# Designing a minibinder for a Fusarium sugar epimerase

The target is a nucleoside diphosphate sugar epimerase from the Fusarium fujikuroi species complex. Its binding site combines an exposed strand, a neighboring helix and the largely hydrophobic surface between them.

Target sequence: MAAIEYFLIAGATGRQGGATVDALLTHPDIKIKPKQVYALTRQASGSGAVKLREKYGDINIVAGDLSNPEAILQQLDKTILPKTGIFLAQAHGPTEVSDAKGLIDSAARNGIPYFVYSSVDRGGRELSDKDPSYCKTFSDKFLIEKHLIDTCSNSKMDYTILRPTWFADNAWWGFLG

Starting 63-residue minibinder: MEVTAKFPNGVIATIESDDGRDPLESPIIVTVRFAADDPDAIIGLLAADRFLAPEGKLRARRV

The predicted pose of the binder on its target:
Amino acid sequence: MAAIEYFLIAGATGRQGGATVDALLTHPDIKIKPKQVYALTRQASGSGAVKLREKYGDINIVAGDLSNPEAILQQLDKTILPKTGIFLAQAHGPTEVSDAKGLIDSAARNGIPYFVYSSVDRGGRELSDKDPSYCKTFSDKFLIEKHLIDTCSNSKMDYTILRPTWFADNAWWGFLG
Amino acid sequence: MEVTAKFPNGVIATIESDDGRDPLESPIIVTVRFAADDPDAIIGLLAADRFLAPEGKLRARRV
């Protein structure tokens, strides 16, 4: 596995993407500089981008939309792409699967060596008890995980899938699987 | 393999690999159980650790 020196964070203005940027840049045992981090935002001058610059200084802002992942990756110097890791966390939405698959495919084509996918907590148990679309949300994330695994098995890209479980008390998600 | 670990921010979390590997040492599928109320911070630390795992710089301590 290649050494990762640069970090493209998709979902950087969300809770998990923001936490990933924060861990990389503020943890005392980590020596990553703001210029090594590329935060994907929808709008270069949006409030998310402004807040990131205010907090982290010269962090790189990548403005774009996951409907066109090649355009996102083209904003990075192609010489750093083989040293770049991608983190993806998404809000639930109608294009969630196609956007994630597109980014995974583009990453593999562009020689990205490492992909971290957060198969993400979408809400509390109250949403899962009352909304049939909650079942579709789990299905969407499962499809994305499967695509990432299949893509990496056919390429030199390595991966990690994080599957956070939301506990109201001490529910054991391994017990449920 | 299931590991309960203390992360550098003081949060304790239980994590489990799907394939029996040590989830703190192997960058594979990691299922995360939380022992604290800040799951986003743990995801951020784990993501950072997975990117940097070959360099061995970020490690949670087993409890």

Every structure and binding effect described here comes from computation rather than experiment. Each variant is compared with the working design, the best so far, and is carried forward only if it improves on it. Substitutions are always in the binder, and the residues they contact are the target's.

## 1. Asp18Glu

Loop residue Asp18 forms a salt bridge with target Arg163. Should Asp18Glu be avoided?

Result: Yes, predicted binding drops. Glutamate keeps the bridge, so the contacts leave the decline unexplained.

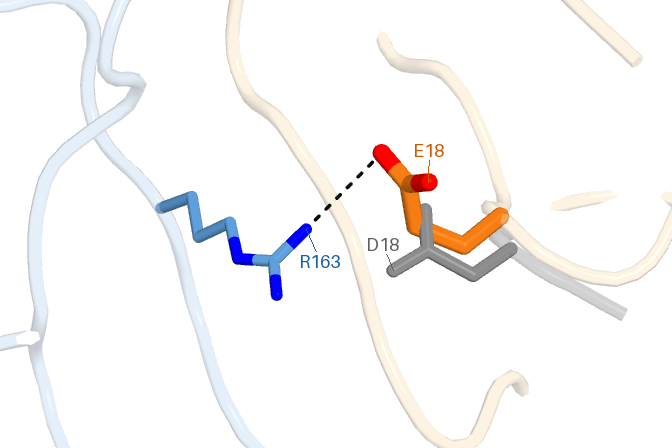
Asp18Glu beside target Arg163, with the old side chain gray, the new one orange and target residues blue. Here and below, any dashes link polar atoms that lie close in one sampled model; some don't hold up in repeat predictions, and the text doesn't count them.

## 2. Ala41Leu

Ala41, in the binder's helix, grazes target Ala19. Does Ala41Leu make a better binder?

Result: No, the two are predicted to be on par. Leucine also just brushes Ala19, suggesting that its extra bulk goes unused.

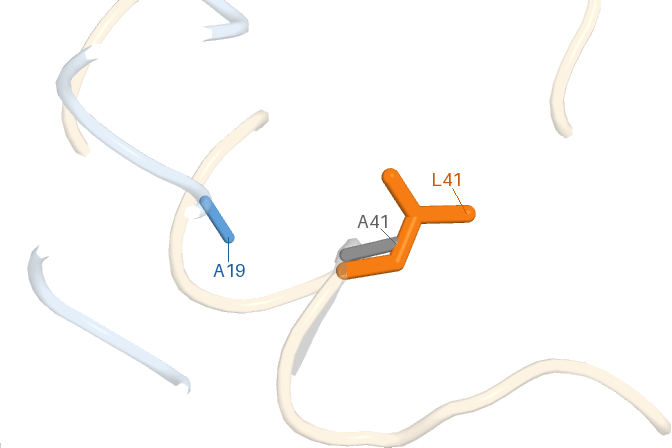
Ala41Leu beside target Ala19.

## 3. Gly44Ile and Phe51Gln

In the same helix, Gly44 skims target Ala19, Thr20 and Ala23, while Phe51 nestles among Ile4, Phe7, Gly85, Ile86, Phe87 and Val116. Would Gly44Ile with Phe51Gln compromise the hold?

Result: Yes, severely, and the prediction finds no reliable binding arrangement. Isoleucine may crowd the target's helix, and polar glutamine probably suits the hydrophobic pocket poorly. Either could be responsible.

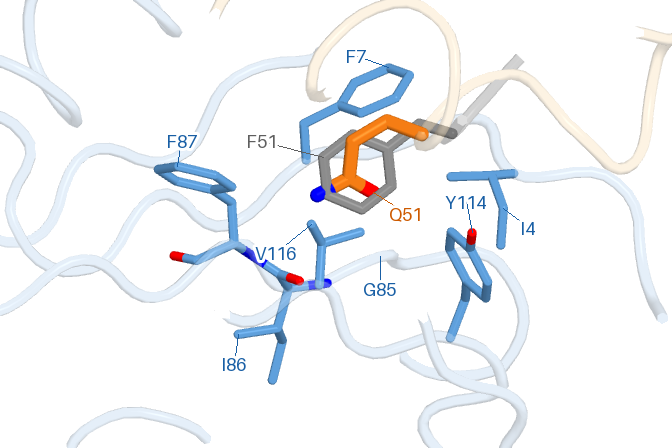
Phe51Gln among target Phe7, Phe87 and Val116.

## 4. Ile28Arg and Glu55Lys

Both positions lie in loops, Ile28 lightly touching target Tyr159 through Ile161 and Glu55 brushing Ala3. Does Ile28Arg with Glu55Lys weaken or strengthen the grip?

Result: It strengthens the predicted grip, and this becomes the working design. Arg28 forms a salt bridge with Asp158, rests on Tyr159 and makes a backbone hydrogen bond with Ile161. Lys55 has no lasting contact, so arginine is the likelier contributor, though neither is tested alone.

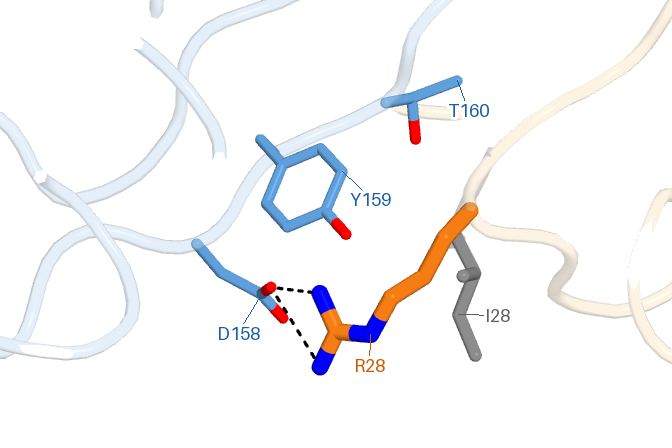
Ile28Arg beside target Asp158, Tyr159 and Thr160.

## 5. Pro27Tyr and Ile43Val

Loop residue Pro27 grazes target Thr160, and helical Ile43 lies against Gln16, Phe87, Leu162 and Pro164. Should Pro27Tyr with Ile43Val be avoided?

Result: Yes, modelled binding falls. Tyr27 gains a backbone hydrogen bond to Thr160, but the shorter Val43 misses Leu162. Reduced cover of that leucine or the loss of proline's rigidity might be the cost.

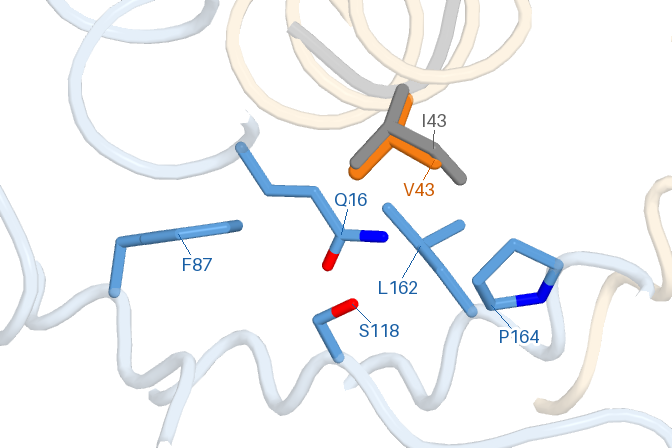
Ile43Val near target Gln16, Phe87 and Leu162.

## 6. Arg28Gln and Leu45Arg

Arg28 pairs with target Asp158, and helical Leu45 rests on Ala23. Is the variant with Arg28Gln and Leu45Arg the better binder?

Result: No, they are computed to be about equal. Gln28 hydrogen-bonds to Asp158, while Arg45 reaches His27 and forms a salt bridge with Asp29. The gains may simply balance the lost bridge.

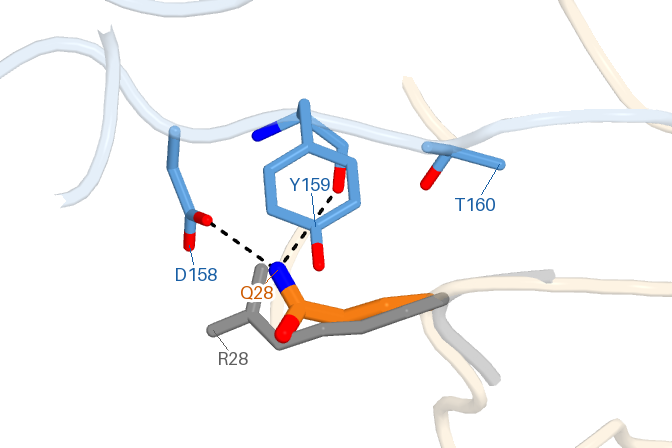
Arg28Gln beside target Asp158 and Tyr159.

## 7. Ile29Arg

Ile29, just before the binder's third strand, leans on target Ile161 and Arg163. Would Ile29Arg compromise the hold?

Result: No, the hold is expected to tighten, giving a new working design. The binder shifts, and Arg29 forms a salt bridge with Asp158, pairs its backbone with Tyr159 and hydrogen-bonds to the backbones of Cys152, Ser155 and Met157. Arginine's reach and multiple hydrogen-bond donors plausibly suit this cluster of oxygens.

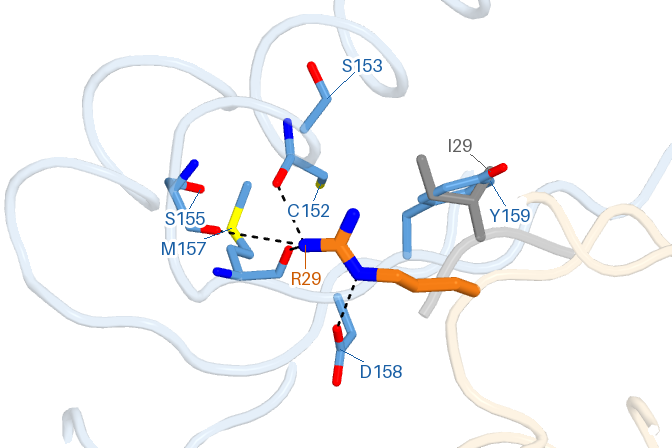
Ile29Arg near target Cys152, Met157 and Asp158, with the old binder laid onto the new pose.

## 8. Arg29Ile and Phe51Pro

Arg29 holds the region around target Asp158, and Phe51 fills the pocket by Phe7 and Phe87. Does Arg29Ile with Phe51Pro weaken or strengthen the grip?

Result: It greatly weakens the predicted grip, leaving no dependable model of the complex. Earlier designs dock with Ile29, so suspicion falls on proline, which removes the aromatic ring and can disrupt a helix.

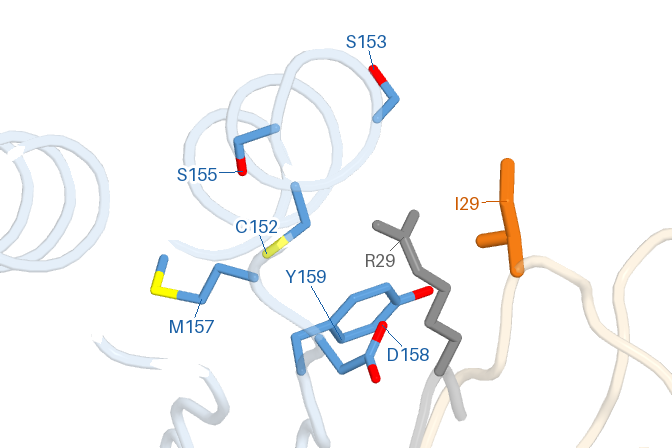
Arg29Ile near target Cys152 and Asp158, with the variant laid onto the earlier design's pose.

## 9. Pro27Met and Ile43Leu

Pro27 now touches target Met1, and Ile43 meets Gln16, Val120 and Leu162. Should Pro27Met with Ile43Leu be avoided?

Result: Not necessarily; the predicted effect is neutral. Met27 makes only glancing contacts, while Leu43 keeps Gln16 and Leu162 and adds Phe87, Ser118 and Pro164. The similarly sized leucine apparently does much the same job.

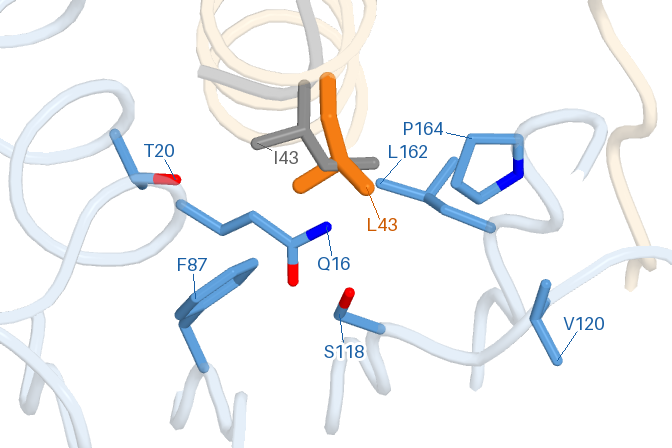
Ile43Leu among target Gln16, Phe87 and Leu162.

## 10. Asp38Gln and Gly44Tyr

Loop residue Asp38 forms a salt bridge with target Arg15, and Gly44 faces the target's helix. Do Asp38Gln and Gly44Tyr make a better binder?

Result: No, a far poorer one is predicted. The binder moves, Gln38 loses the bridge and binder Asp40 parts from target Gln16. Tyr44 ends up grazing Asp29, perhaps because its ring cannot fit where glycine sat.

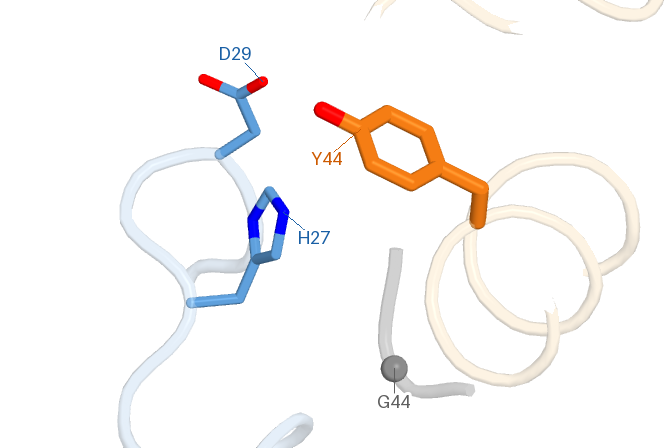
Gly44Tyr near target His27 and Asp29, with the old binder laid onto the new pose.

## 11. Ile43Thr and Arg50Phe

Ile43 touches target Gln16, Val120 and Leu162. Further along the helix, Arg50 lies on Thr160 and makes a backbone hydrogen bond to Tyr114. Would Ile43Thr with Arg50Phe compromise the hold?

Result: No, the modelled hold tightens, and this becomes the working design. Thr43 sits against Gln16 and Phe87, while Phe50 covers Thr160 and Leu162. The ring may take over the hydrophobic contact that position 43 gives up, though the two effects cannot be separated.

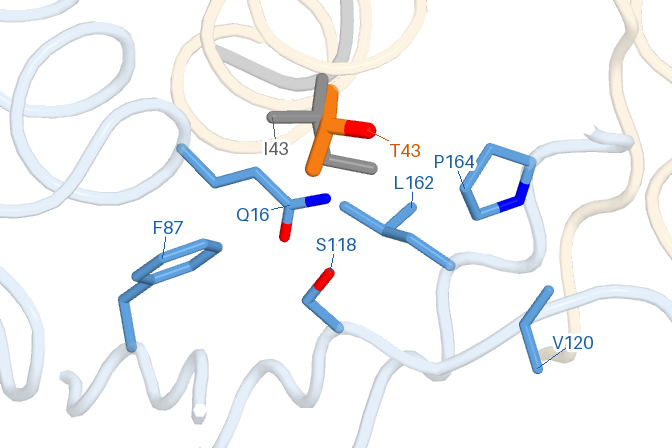
Ile43Thr near target Gln16, Phe87 and Leu162.

## 12. Arg29Tyr and Gly44Asn

Arg29 bonds to target Asp158 and the backbones of Cys152 and Met157, while Gly44 skims the target's helix. Does Arg29Tyr with Gly44Asn weaken or strengthen the grip?

Result: It weakens the computed grip sharply. Tyr29 hydrogen-bonds to Asp158 but loses the salt bridge and backbone bonds. Asn44 presses on Ala19 and Thr20, and may crowd them despite hydrogen-bonding to Thr20.

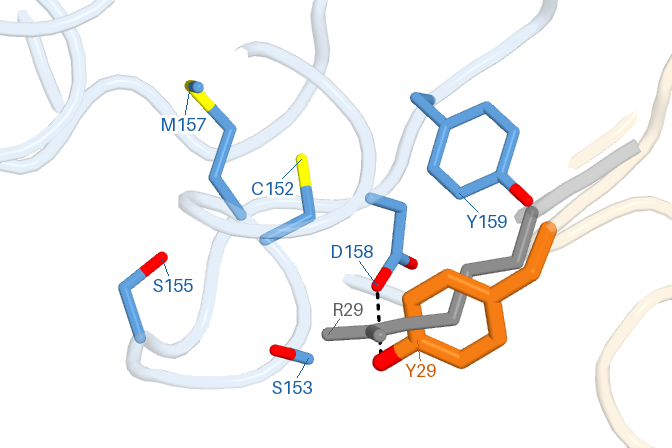
Arg29Tyr beside target Cys152, Met157 and Asp158.

## 13. Ala47Phe

Helical Ala47 rests on target Phe87. Should Ala47Phe be avoided?

Result: Yes, predicted binding drops steeply. The ring reaches Phe7, Ile9, Thr20, Leu24, Phe87 and Val116, but binder Ala48 loses Ala23 and Leu24. Phenylalanine probably wedges the helices apart, so more contacts need not mean a better fit.

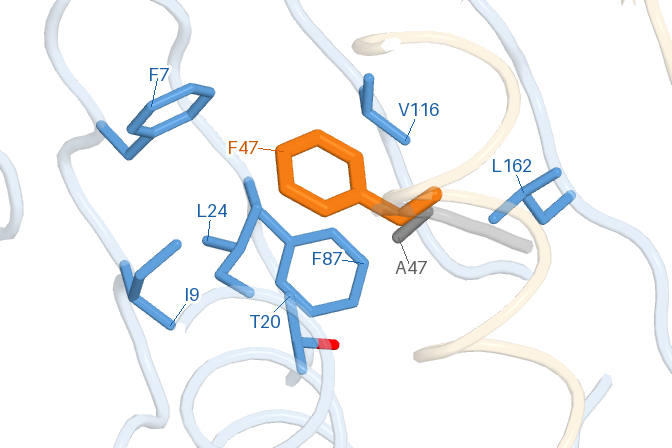
Ala47Phe among target Phe7, Thr20, Leu24 and Phe87.

## 14. Gly44Leu and Ala47Ile

Gly44 lies close to target Ala19 and Thr20, and Ala47 meets Phe87. Do Gly44Leu and Ala47Ile make a better binder?

Result: No, the prediction is much poorer. The binder shifts, taking Leu44 toward His27 and Ile47 onto Ala23 and Ile30, and binder Asp40 loses its bridge to target Arg15. This helix face seems to have little room for bulk.

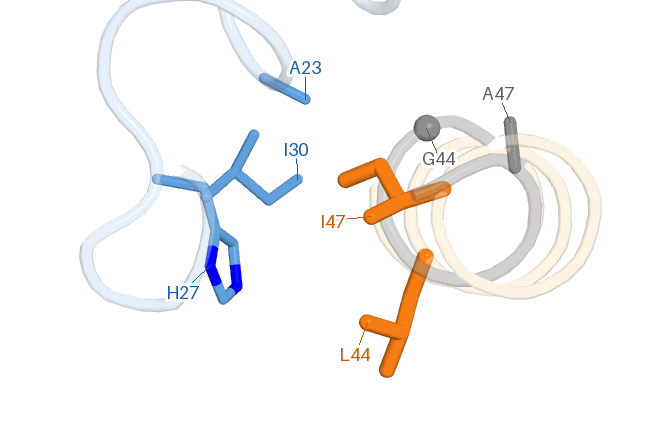
Gly44Leu and Ala47Ile near target Ala23, His27 and Ile30, with the old binder laid onto the new pose.

## 15. Ala41Ile

Ala41 still grazes target Ala19. Would Ala41Ile compromise the hold?

Result: Unlikely; the predicted hold stays about the same. Isoleucine only brushes Arg15 and Ala19, as might be expected at the rim of an interface.

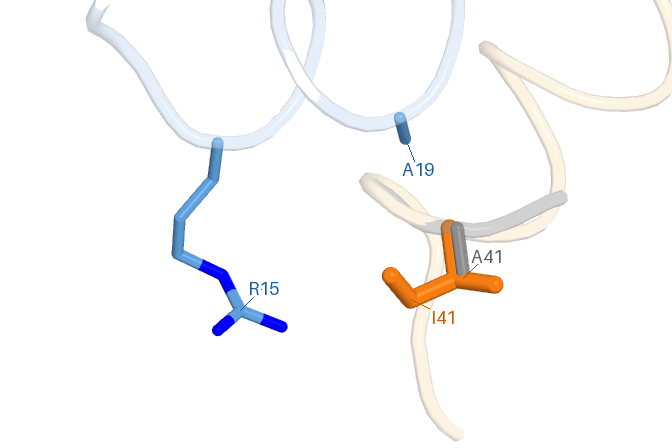
Ala41Ile beside target Arg15 and Ala19.

## 16. Arg28Met and Ala41Met

Arg28 now lies against target Met1 and Asp158 and hydrogen-bonds to the backbone of Ala2, while Ala41 skims Ala19. Does Arg28Met with Ala41Met weaken or strengthen the grip?

Result: Neither; the modelled grip is essentially unchanged. Met28 keeps the packing without the hydrogen bond, and Met41 just reaches Ala19. With Arg29 bridging to Asp158, the charge at position 28 appears dispensable.

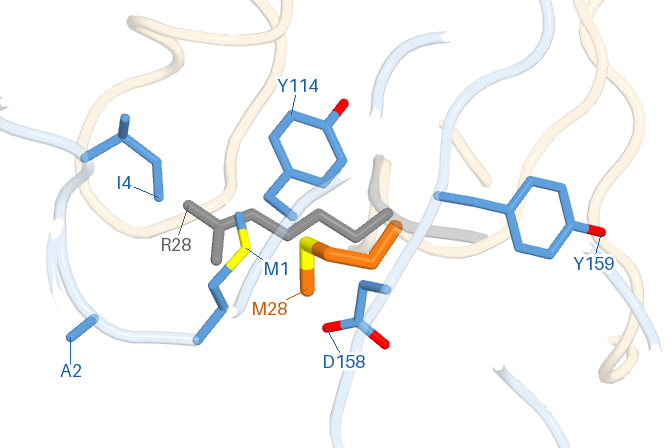
Arg28Met near target Met1, Ala2 and Asp158.

## 17. Val32Ile and Arg33Lys

In the binder's third strand, Val32 pairs its backbone with target Ile161 and Arg163 and touches Leu162, while Arg33 lies against Arg163. Should Val32Ile with Arg33Lys be avoided?

Result: Not necessarily; predicted binding holds steady. Ile32 preserves valine's contacts, and Lys33 grazes Asp121 and Arg163. Backbone pairing probably matters more here than these conservative side-chain differences.

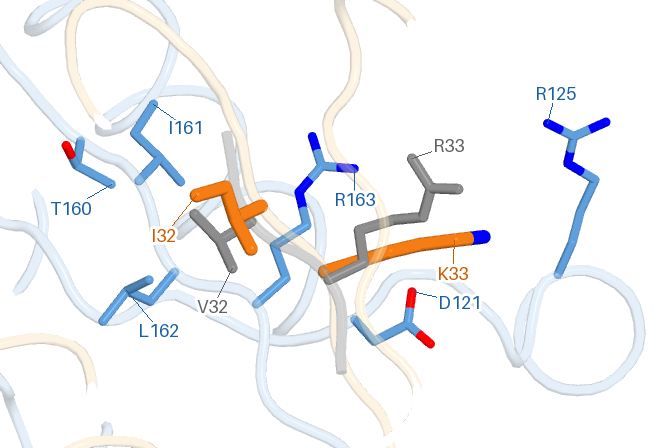
Val32Ile and Arg33Lys near target Asp121, Ile161, Leu162 and Arg163.

## 18. Arg28Lys and Ala48Gln

Arg28 contacts target Met1, Ala2 and Asp158, and helical Ala48 rests on Ala23 and Leu24. Do Arg28Lys and Ala48Gln make a better binder?

Result: No, the predictions are on par. Lys28 keeps the packing, and Gln48 adds His27 and a hydrogen bond to Ala23's backbone. That may be offset by binder Asp49 and Arg59 losing target His27 and Asp29, respectively.

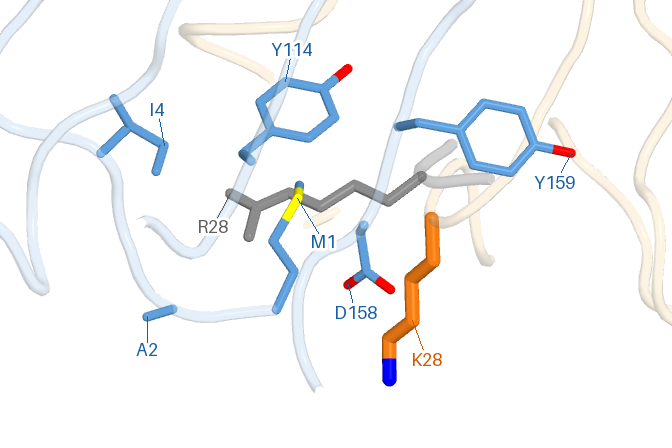
Arg28Lys near target Met1, Ala2 and Asp158.

## 19. Asp40Asn

Asp40, at the start of the binder's helix, forms a salt bridge with target Arg15 and a hydrogen bond with Gln16. Would Asp40Asn compromise the hold?

Result: Unlikely; the computed hold hardly changes. Asparagine loses the bridge but keeps the hydrogen bond and packing. Binder Asp38 also pairs with Arg15, which may make this charge redundant.

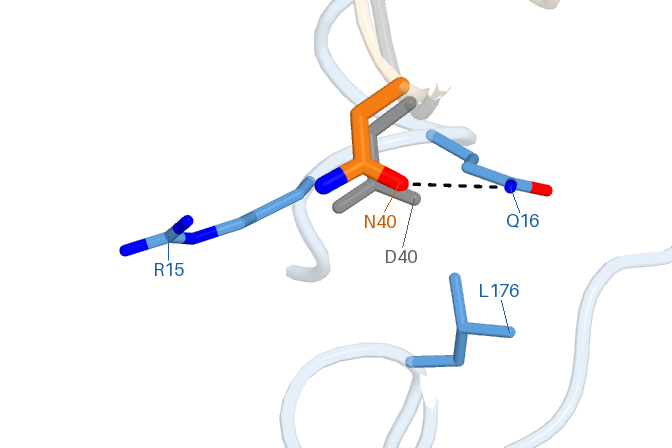
Asp40Asn beside target Arg15 and Gln16.

## What this target wants

The best design is variant 11, which carries Ile28Arg, Ile29Arg, Ile43Thr, Arg50Phe and Glu55Lys. It is predicted to bind far better than the starting design, with a confidently modelled interface.

Final sequence: MEVTAKFPNGVIATIESDDGRDPLESPRRVTVRFAADDPDAITGLLAADFFLAPKGKLRARRV

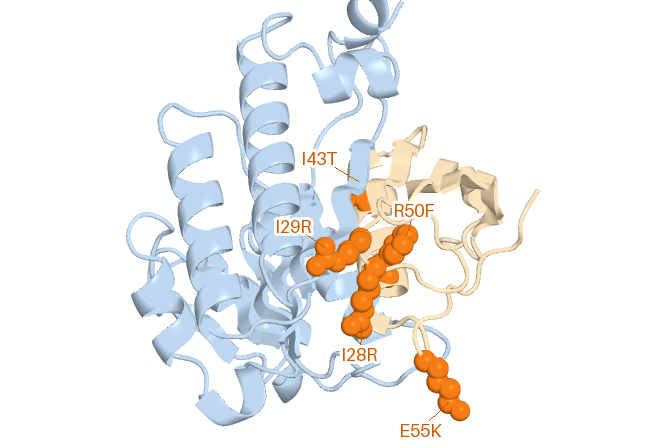
The final complex, with the target pale blue, the binder pale orange and side chains that differ from the start as orange spheres.

The predictions favor a binder whose residues 29 to 34 pair backbone to backbone with the target from Tyr159 to Thr165. Arginine at 29, the only substitution that improves the design on its own, engages target Asp158 and nearby backbone oxygens.

On the binder's helix, they favor Phe51 and Leu52 against the hydrophobic surface around target Phe7, and Phe50 over Leu162 in combination with Thr43. Binder Asp38 and Asp40 meet target Arg15, although the charge at 40 appears optional. Positions 28 and 41 accept varied side chains.

The predictions favor keeping Ala47 and Gly44 small. Every variant that enlarges either or replaces Phe51 fares far worse, although only Ala47Phe is tested alone. They also disfavor lengthening Asp18 to glutamate.